A nanobody against an S-protein homolog from Quercus lobata

A valine in a surface loop stands out at this site, a small hydrophobic spot among largely polar and acidic neighbours. It belongs to the target, an S-protein homolog from the oak Quercus lobata, and the binder is a nanobody of 121 residues. Nothing here is measured: structures and outcomes alike are computed predictions.

Target sequence: MNAEADEFEVHNLATRTSKINVTCANSFTDFPSFFIGYAEKHVFEIENANANINCFFRWTGVIHKFQIYDVERDQCVTCIWNLKANGPCFQDQLRGGEKCYDWYS

Starting nanobody: QVQLVESGGGLVQAGGSLRLSCTASGYTSGIRSMAWYRQAPGKERELVAAIARSGRTLYADSVKGRFTISRDNTKNTVSLQMDSLKPEDTAVYYCNARLFNKERHTIDEFWGQGTQVTVSS

Predicted structure:
């Protein structure tokens, strides 16, 4: 257990028919990939998370990219992303609700 | 499996200060973030401040520059220093802890019972 790690949560609301394969990295580390079934949440930890985090999200017939952590854009203590078919949505801890983005690609 | 006990609430004049404290007990090794929320009569509970295990903080706009959240990871204590208090800060303040379950990749959330803060004009 790393005392300095912060947590990120991803939630598959994008596809009912296949699991999402999630592969993330920052400029220092490639993180282990994982799969998320529909409506499942997956929490993971990032050590020294003062760097941007880039991810690929793959399911049947789909490859998407998105930066799930931008040190200037994102204000979170637990960073929660709801993945939807049209894009990832950030859960706003301060005001409630979501801020949704287009997939990078 | 985690109990949170708040202290430090009370009655204070506007412009005054209070320090809230919250200590976690039980299975505390999994605690990641801790936070203070508040709920005024007739309003929804709102996030006041949060602090990650790493020390990264987040503050509601209404309290920035007046409140300071801090934590002691060895004692599993989170504190909220509240300065320049206003009547609008009157609320029940709740301690919150989020625990990471590494085996399930989930977060469990725990709440204290709350402590009253009343700021008179």
């Amino acid at each position: 257990m790393n005392a300095e790690a912060d947590e990120f949560e991803v939630h598959n609301l994008a596809t009912r028919t296949s699991k999402i394969n999630v592969t993330c990295a920052n400029s220092f580390t490639d993180f282990p990939s994982f799969f998320i079934g529909y409506a499942e949440k997956h929490v993971f930890e990032i050590e020294n998370a003062n760097a941007n985090i880039n991810c690929f999200f793959r399911w049947t017939g789909v490859i998407h990219k998105f930066q799930i952590y931008d040190v200037e854009r994102d204000q979170c203590v637990t960073c929660i992303w709801n993945l939807k078919a049209n894009g990832p949505c950030f859960q706003d801890q301060l005001r409630g609700g979501e801020k949704c983005y287009d997939w990078y690609s | 499996q985690v109990q949170l006990v708040e202290s430090g609430g009370g009655l204070v004049q506007a412009g005054g200060s209070l320090r809230l404290s919250c200590t976690a007990s039980g299975y505390t090794s999994g605690i990641r973030s801790m936070a203070w929320y508040r709920q005024a009569p007739g309003k929804e509970r709102e996030l006041v401040a949060a602090i990650a295990r790493s020390g990264r903080t987040l503050y509601a706009d209404s309290v920035k520059g007046r409140f300071t959240i801090s934590r002691d990871n060895t004692k599993n204590t989170v504190s909220l220093q509240m300065d320049s208090l206003k009547p609008e800060d009157t609320a029940v303040y709740y301690c919150n802890a989020r625990l990471f379950n590494k085996e399930r990749h989930t977060i469990d959330e725990f709440w204290g019972q709350g402590t009253q803060v009343t700021v008179s004009s």

Numbering is sequential along each chain, not by an antibody scheme. At the start, the binder's CDR2 lies over that valine, V77, and reaches target D6. CDR1 meets target E7 and E45, CDR3 runs along the strand carrying target H42 and V43, and the framework touches target L94 and R95. Each design is made from the best one so far, called the template.

1. S33P, in CDR1, leaves predicted binding about unchanged. The serine only grazes target E7, V77 and T78, whereas proline rests against E7 and V77, and binder R53 loses its contact with target A3. The compact ring seems to fit without offering a net advantage, so the starting sequence remains the template.

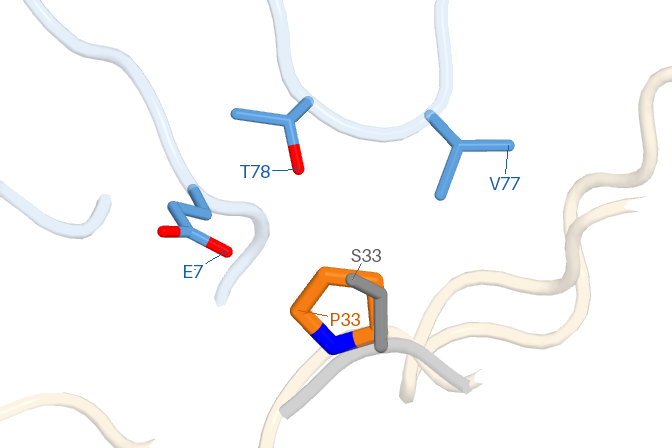
S33P, with the old side chain in gray, the new one in orange and target E7, V77 and T78 in blue. Throughout, dashed lines are the polar contacts of just the one model drawn; the text counts only contacts that most of the models share.

2. S33Y comes out behind in the prediction. Tyrosine does lie against target V77, but binder R53 comes away from target A3, and binder I107 from target E7. The large aromatic ring probably needs more room than this spot offers and disturbs the neighbouring loops. Serine stays.

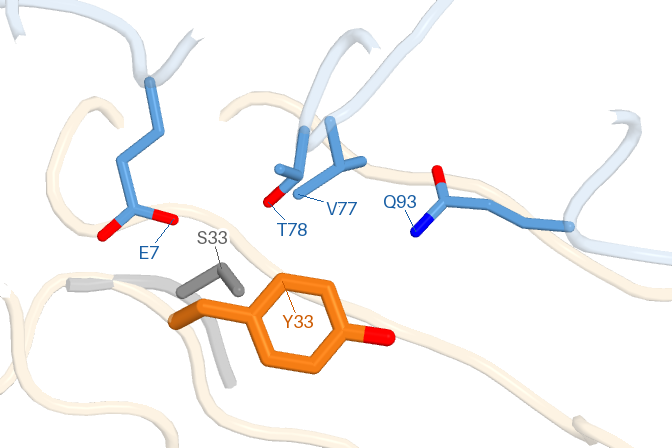
S33Y beside target E7, V77, T78 and Q93.

3. L58I in CDR2 and I107N in CDR3 together give a predicted gain. Leucine 58 contacts target Q75, Q93 and L94; isoleucine keeps L94 and shifts onto C76 and V77. Asparagine 107 stays against target V43 and replaces a nonpolar contact with target E7 by a hydrogen bond, plausibly a better match for a carboxylate. Salt bridges also appear from binder R32 to target E7 and from binder R53 to target E45, while the losses include binder R56's hydrogen bond to the target V77 backbone. Neither mutation can be credited alone, and both enter the template.

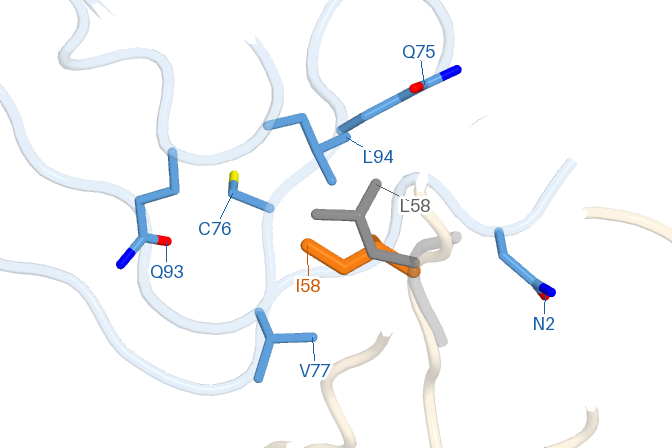
L58I among target Q75, C76, V77, Q93 and L94.

4. With R53S, in CDR2, predicted binding is reduced. The arginine forms a salt bridge with target E45, while the short serine merely brushes target E4 and A5. On this template, losing that reach and charge is the likely cost, and the mutation is dropped.

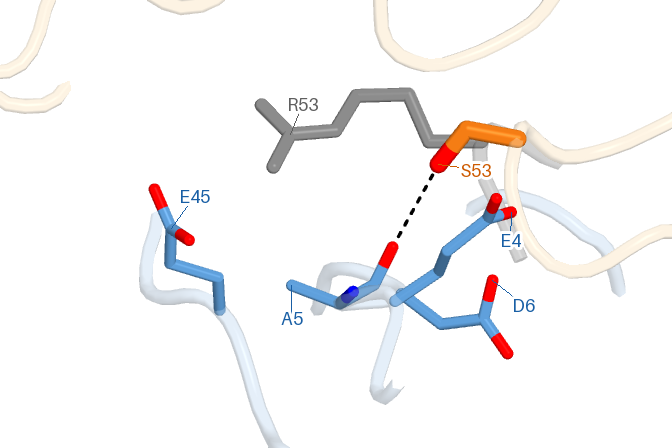
R53S with target E4, A5, D6 and E45.

5. R53N is a predicted loss as well. Asparagine is polar but short and neutral, and it gives up the salt bridge to target E45 for a glancing contact with target E4. Polarity alone apparently cannot replace the arginine in this setting, so R53 is retained.

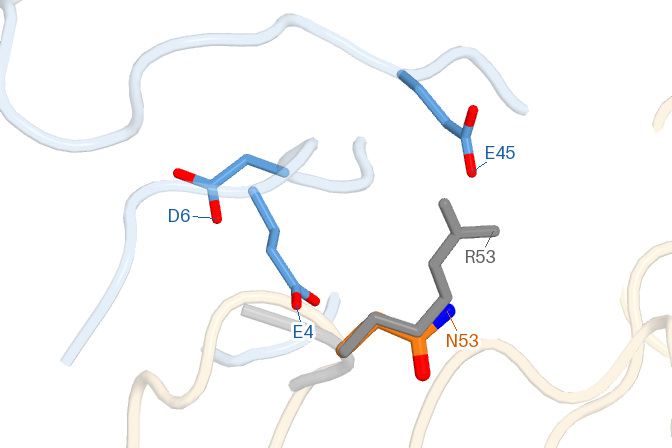
R53N near target E4, D6 and E45.

6. S33D falls behind the template in the prediction. Where serine makes only light contact, aspartate sits against target V77 and hydrogen-bonds to target T78. It also brings a negative charge close to target E7, and that repulsion probably outweighs the added contacts. The design is set aside.

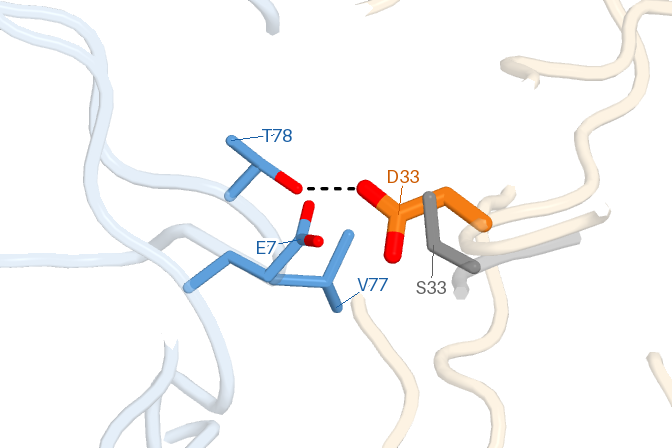
S33D alongside target E7, V77 and T78.

7. R32G, in CDR1, improves predicted binding. This is surprising, because the arginine forms salt bridges with target E7 and E45, and glycine hardly reaches E7. CDR3 adjusts, however: binder F100 settles against target F44 and E45, and binder R98 against target T78, although binder T106 leaves target K41. Perhaps the arginine crowds CDR3, or glycine lets CDR1 take a more suitable shape. G32 joins the template.

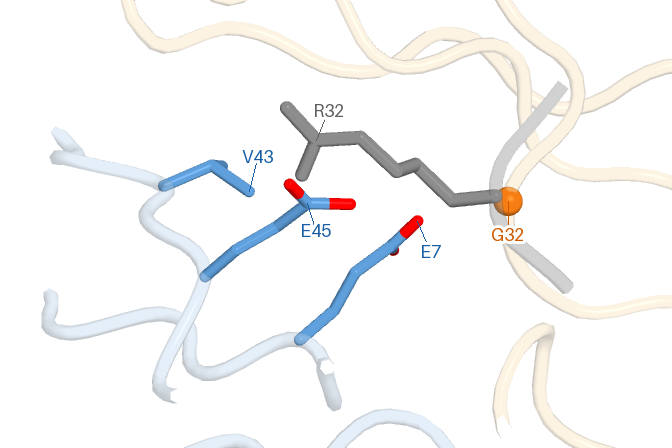
R32G with target E7, V43 and E45.

8. H105Q, in CDR3, brings a predicted loss. Glutamine keeps the packing against target H42 and the main-chain pairing with target V43, but lacks the histidine's side-chain hydrogen bonds to H42 and the V43 backbone. Binder F100 also slips off target F44 and E45. The imidazole ring seems to hold this loop in place along the strand, and it stays.

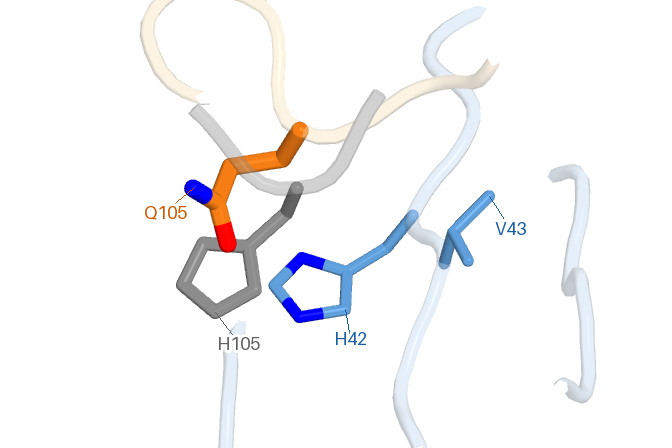
H105Q next to target H42 and V43.

9. Predicted binding is reduced by F100S, also in CDR3. The phenyl ring covers target V43, F44 and E45, whereas serine offers only a hydrogen bond to target E7. Binder H105 loses its side-chain hydrogen bonds too, which suggests that positions 100 and 105 support each other. The template keeps phenylalanine.

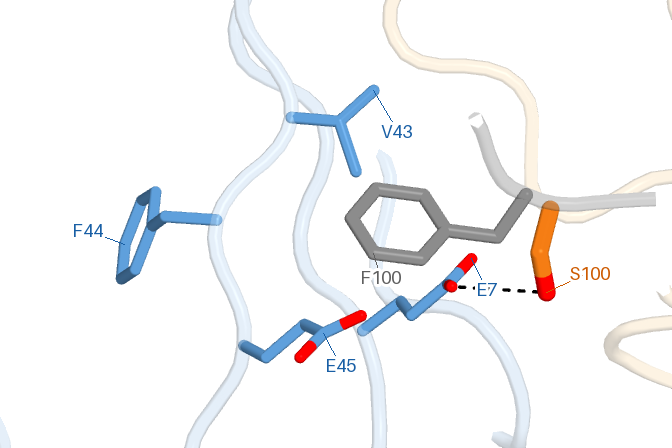
F100S with target E7, V43, F44 and E45.

10. R53S combined with F100L comes out about level in the prediction. Leucine still lies on target V43 and E45, though not F44, so it seems to supply much of the ring's hydrophobic cover. Serine 53 gives up the salt bridge to target E45, but binder K102 now forms one, which may compensate. The effects of the two mutations cannot be separated, and neither is carried forward.

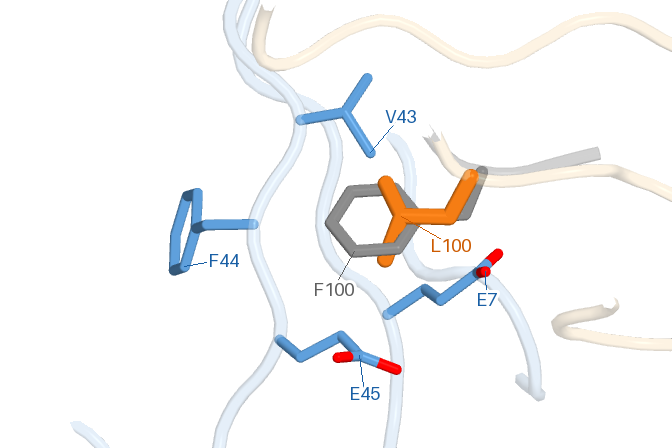
F100L beside target E7, V43, F44 and E45.

11. I51L, in CDR2, makes no real difference to predicted binding. Either side chain only skims target V77, so there is little direct contact to alter. Binder S54 gains a backbone hydrogen bond to target D6, and binder F100 a contact with target E7, without evident benefit. Isoleucine remains.

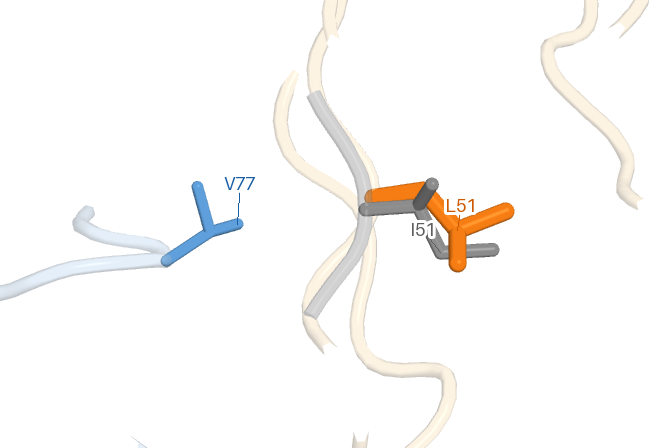
I51L near target V77.

12. S54R and Y59W, both in CDR2, leave predicted binding much as it is. Serine 54 touches target E4 and hydrogen-bonds to D6; arginine bonds to D6 through its backbone and lies along target D6 and E47. At binder position 59, neither ring does more than graze target L94. It looks like an even exchange of contacts, and the template stands.

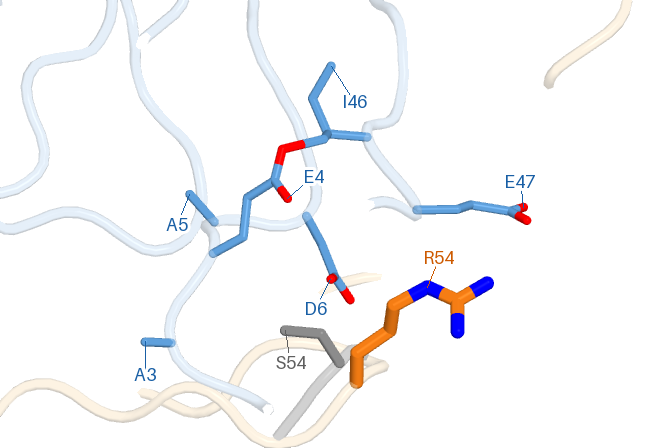
S54R with target E4, D6, E47 and their neighbours.

13. R53Q finishes roughly even with the template in the prediction. The salt bridge to target E45 disappears, and glutamine makes only faint contact with target A5 and E45. That bridge thus appears dispensable here. The contacts do not explain the contrast with designs 4 and 5, though glutamine is longer than serine or asparagine and the template now carries G32. Arginine is kept.

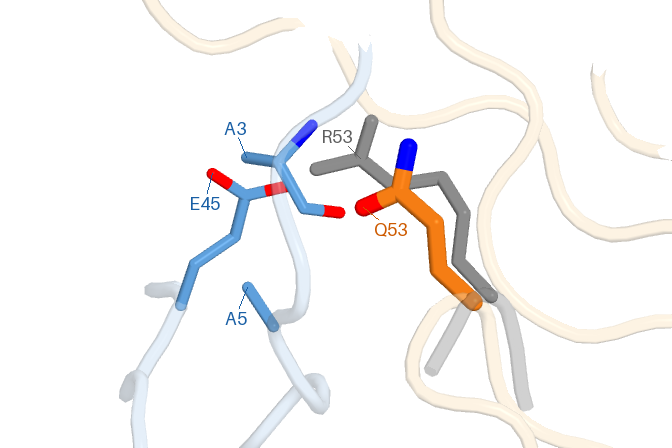
R53Q near target A3, A5 and E45.

14. For A52L, in CDR2, the result is a predicted loss. Both side chains rest on target V77, but with leucine the surrounding contacts give way: binder S33 and R98 lose their hold on target T78, and binder R56 its hydrogen bond to the target C76 backbone. The extra bulk probably props the surfaces apart, and alanine stays.

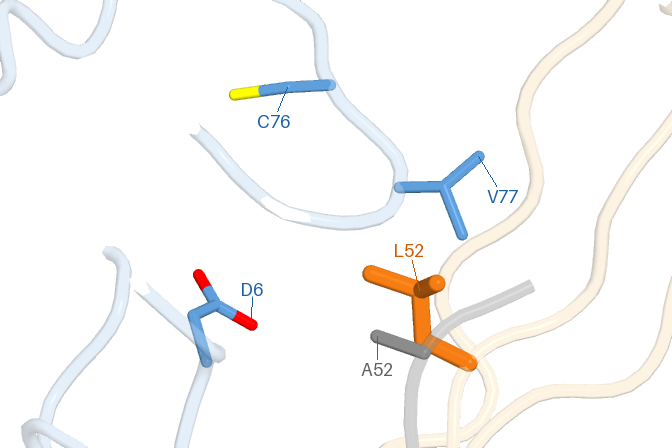
A52L with target D6, C76 and V77.

15. S33T leaves predicted binding essentially unchanged and is not adopted. Threonine preserves the hydrogen bond that serine makes to target T78 in this template, and adds packing against target V77 and T78. Taken with proline, tyrosine and aspartate, this suggests that the position accepts small, uncharged residues with little preference among them.

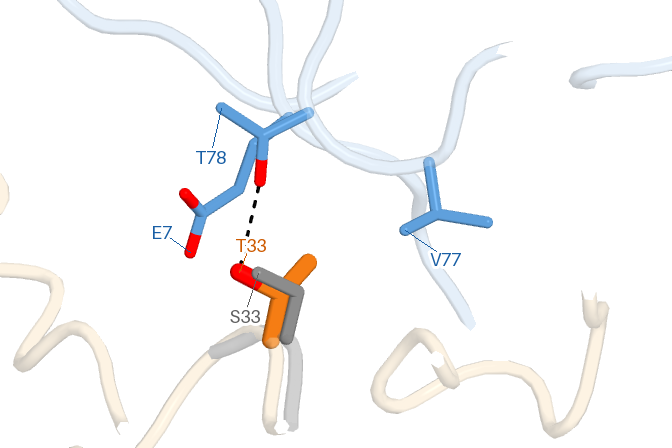
S33T beside target E7, V77 and T78.

16. R98K, in CDR3, yields neither a predicted gain nor a loss. Lysine keeps the contact with target T78 and adds a salt bridge to target E9. Binder R53 also pairs with target E4, and binder N107 touches E9. Why these additions bring no advantage is unclear from the contacts, and R98 remains.

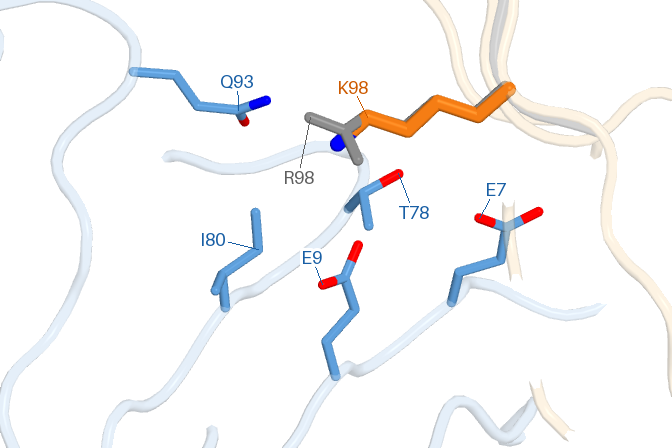
R98K among target E7, E9, T78, I80 and Q93.

17. K102R, in CDR3, comes out ahead in the prediction. The template's lysine has no consistent partner, whereas arginine forms a salt bridge with target E45, plausibly helped by its longer reach and broad guanidinium group. CDR2 gains contacts too: binder R53 bonds to the target A5 backbone and pairs with target E7, and the binder S54 backbone bonds to target D6. R102 is carried forward.

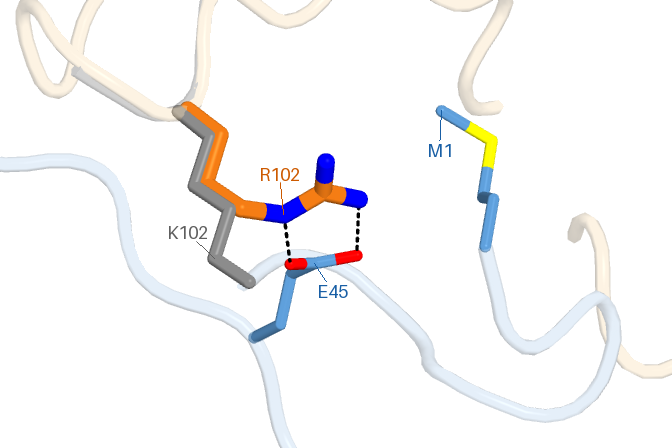
K102R with target M1 and E45.

The best overall is design 17, which carries R32G, L58I, K102R and I107N. It comes out far ahead of the starting nanobody in the prediction, and its interface is modelled with confidence.

Final nanobody: QVQLVESGGGLVQAGGSLRLSCTASGYTSGIGSMAWYRQAPGKERELVAAIARSGRTIYADSVKGRFTISRDNTKNTVSLQMDSLKPEDTAVYYCNARLFNRERHTNDEFWGQGTQVTVSS

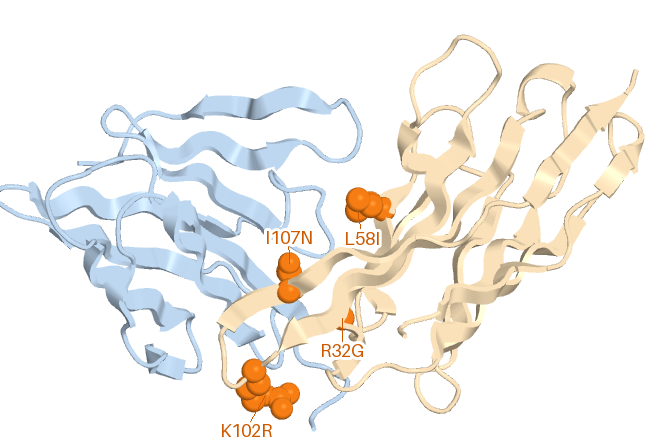
The whole final complex, with the target in pale blue, the binder in pale orange and the side chains that differ from the start as orange spheres.

Around target V77, the predictions favor a close fit of compact side chains: alanines at binder positions 50 and 52, and a small neutral residue at 33, where serine hydrogen-bonds to target T78. Binder I58 extends this patch toward target L94, though its benefit is seen only together with N107. Beside it, framework L47 meets target Q93 and L94, and framework D61 pairs with target R95. Along the target strand from H42 to E45, the predictions favor histidine at binder position 105 for its hydrogen bonds and a sizeable hydrophobic residue at 100.

The target's acidic residues are best met, in these models, by well-placed arginines: binder R56 at target D6, R53 at target E7 and E45, and R102 at target E45. More salt bridges are not automatically better, since glycine is preferred to arginine at binder position 32 and glutamine can then stand in at 53. What the predictions disfavor in the binder is bulk at 33 or 52, a negative charge beside target E7, a short polar residue at 53 as a lone change, and loss of the hydrophobic cover at 100 or the histidine at 105.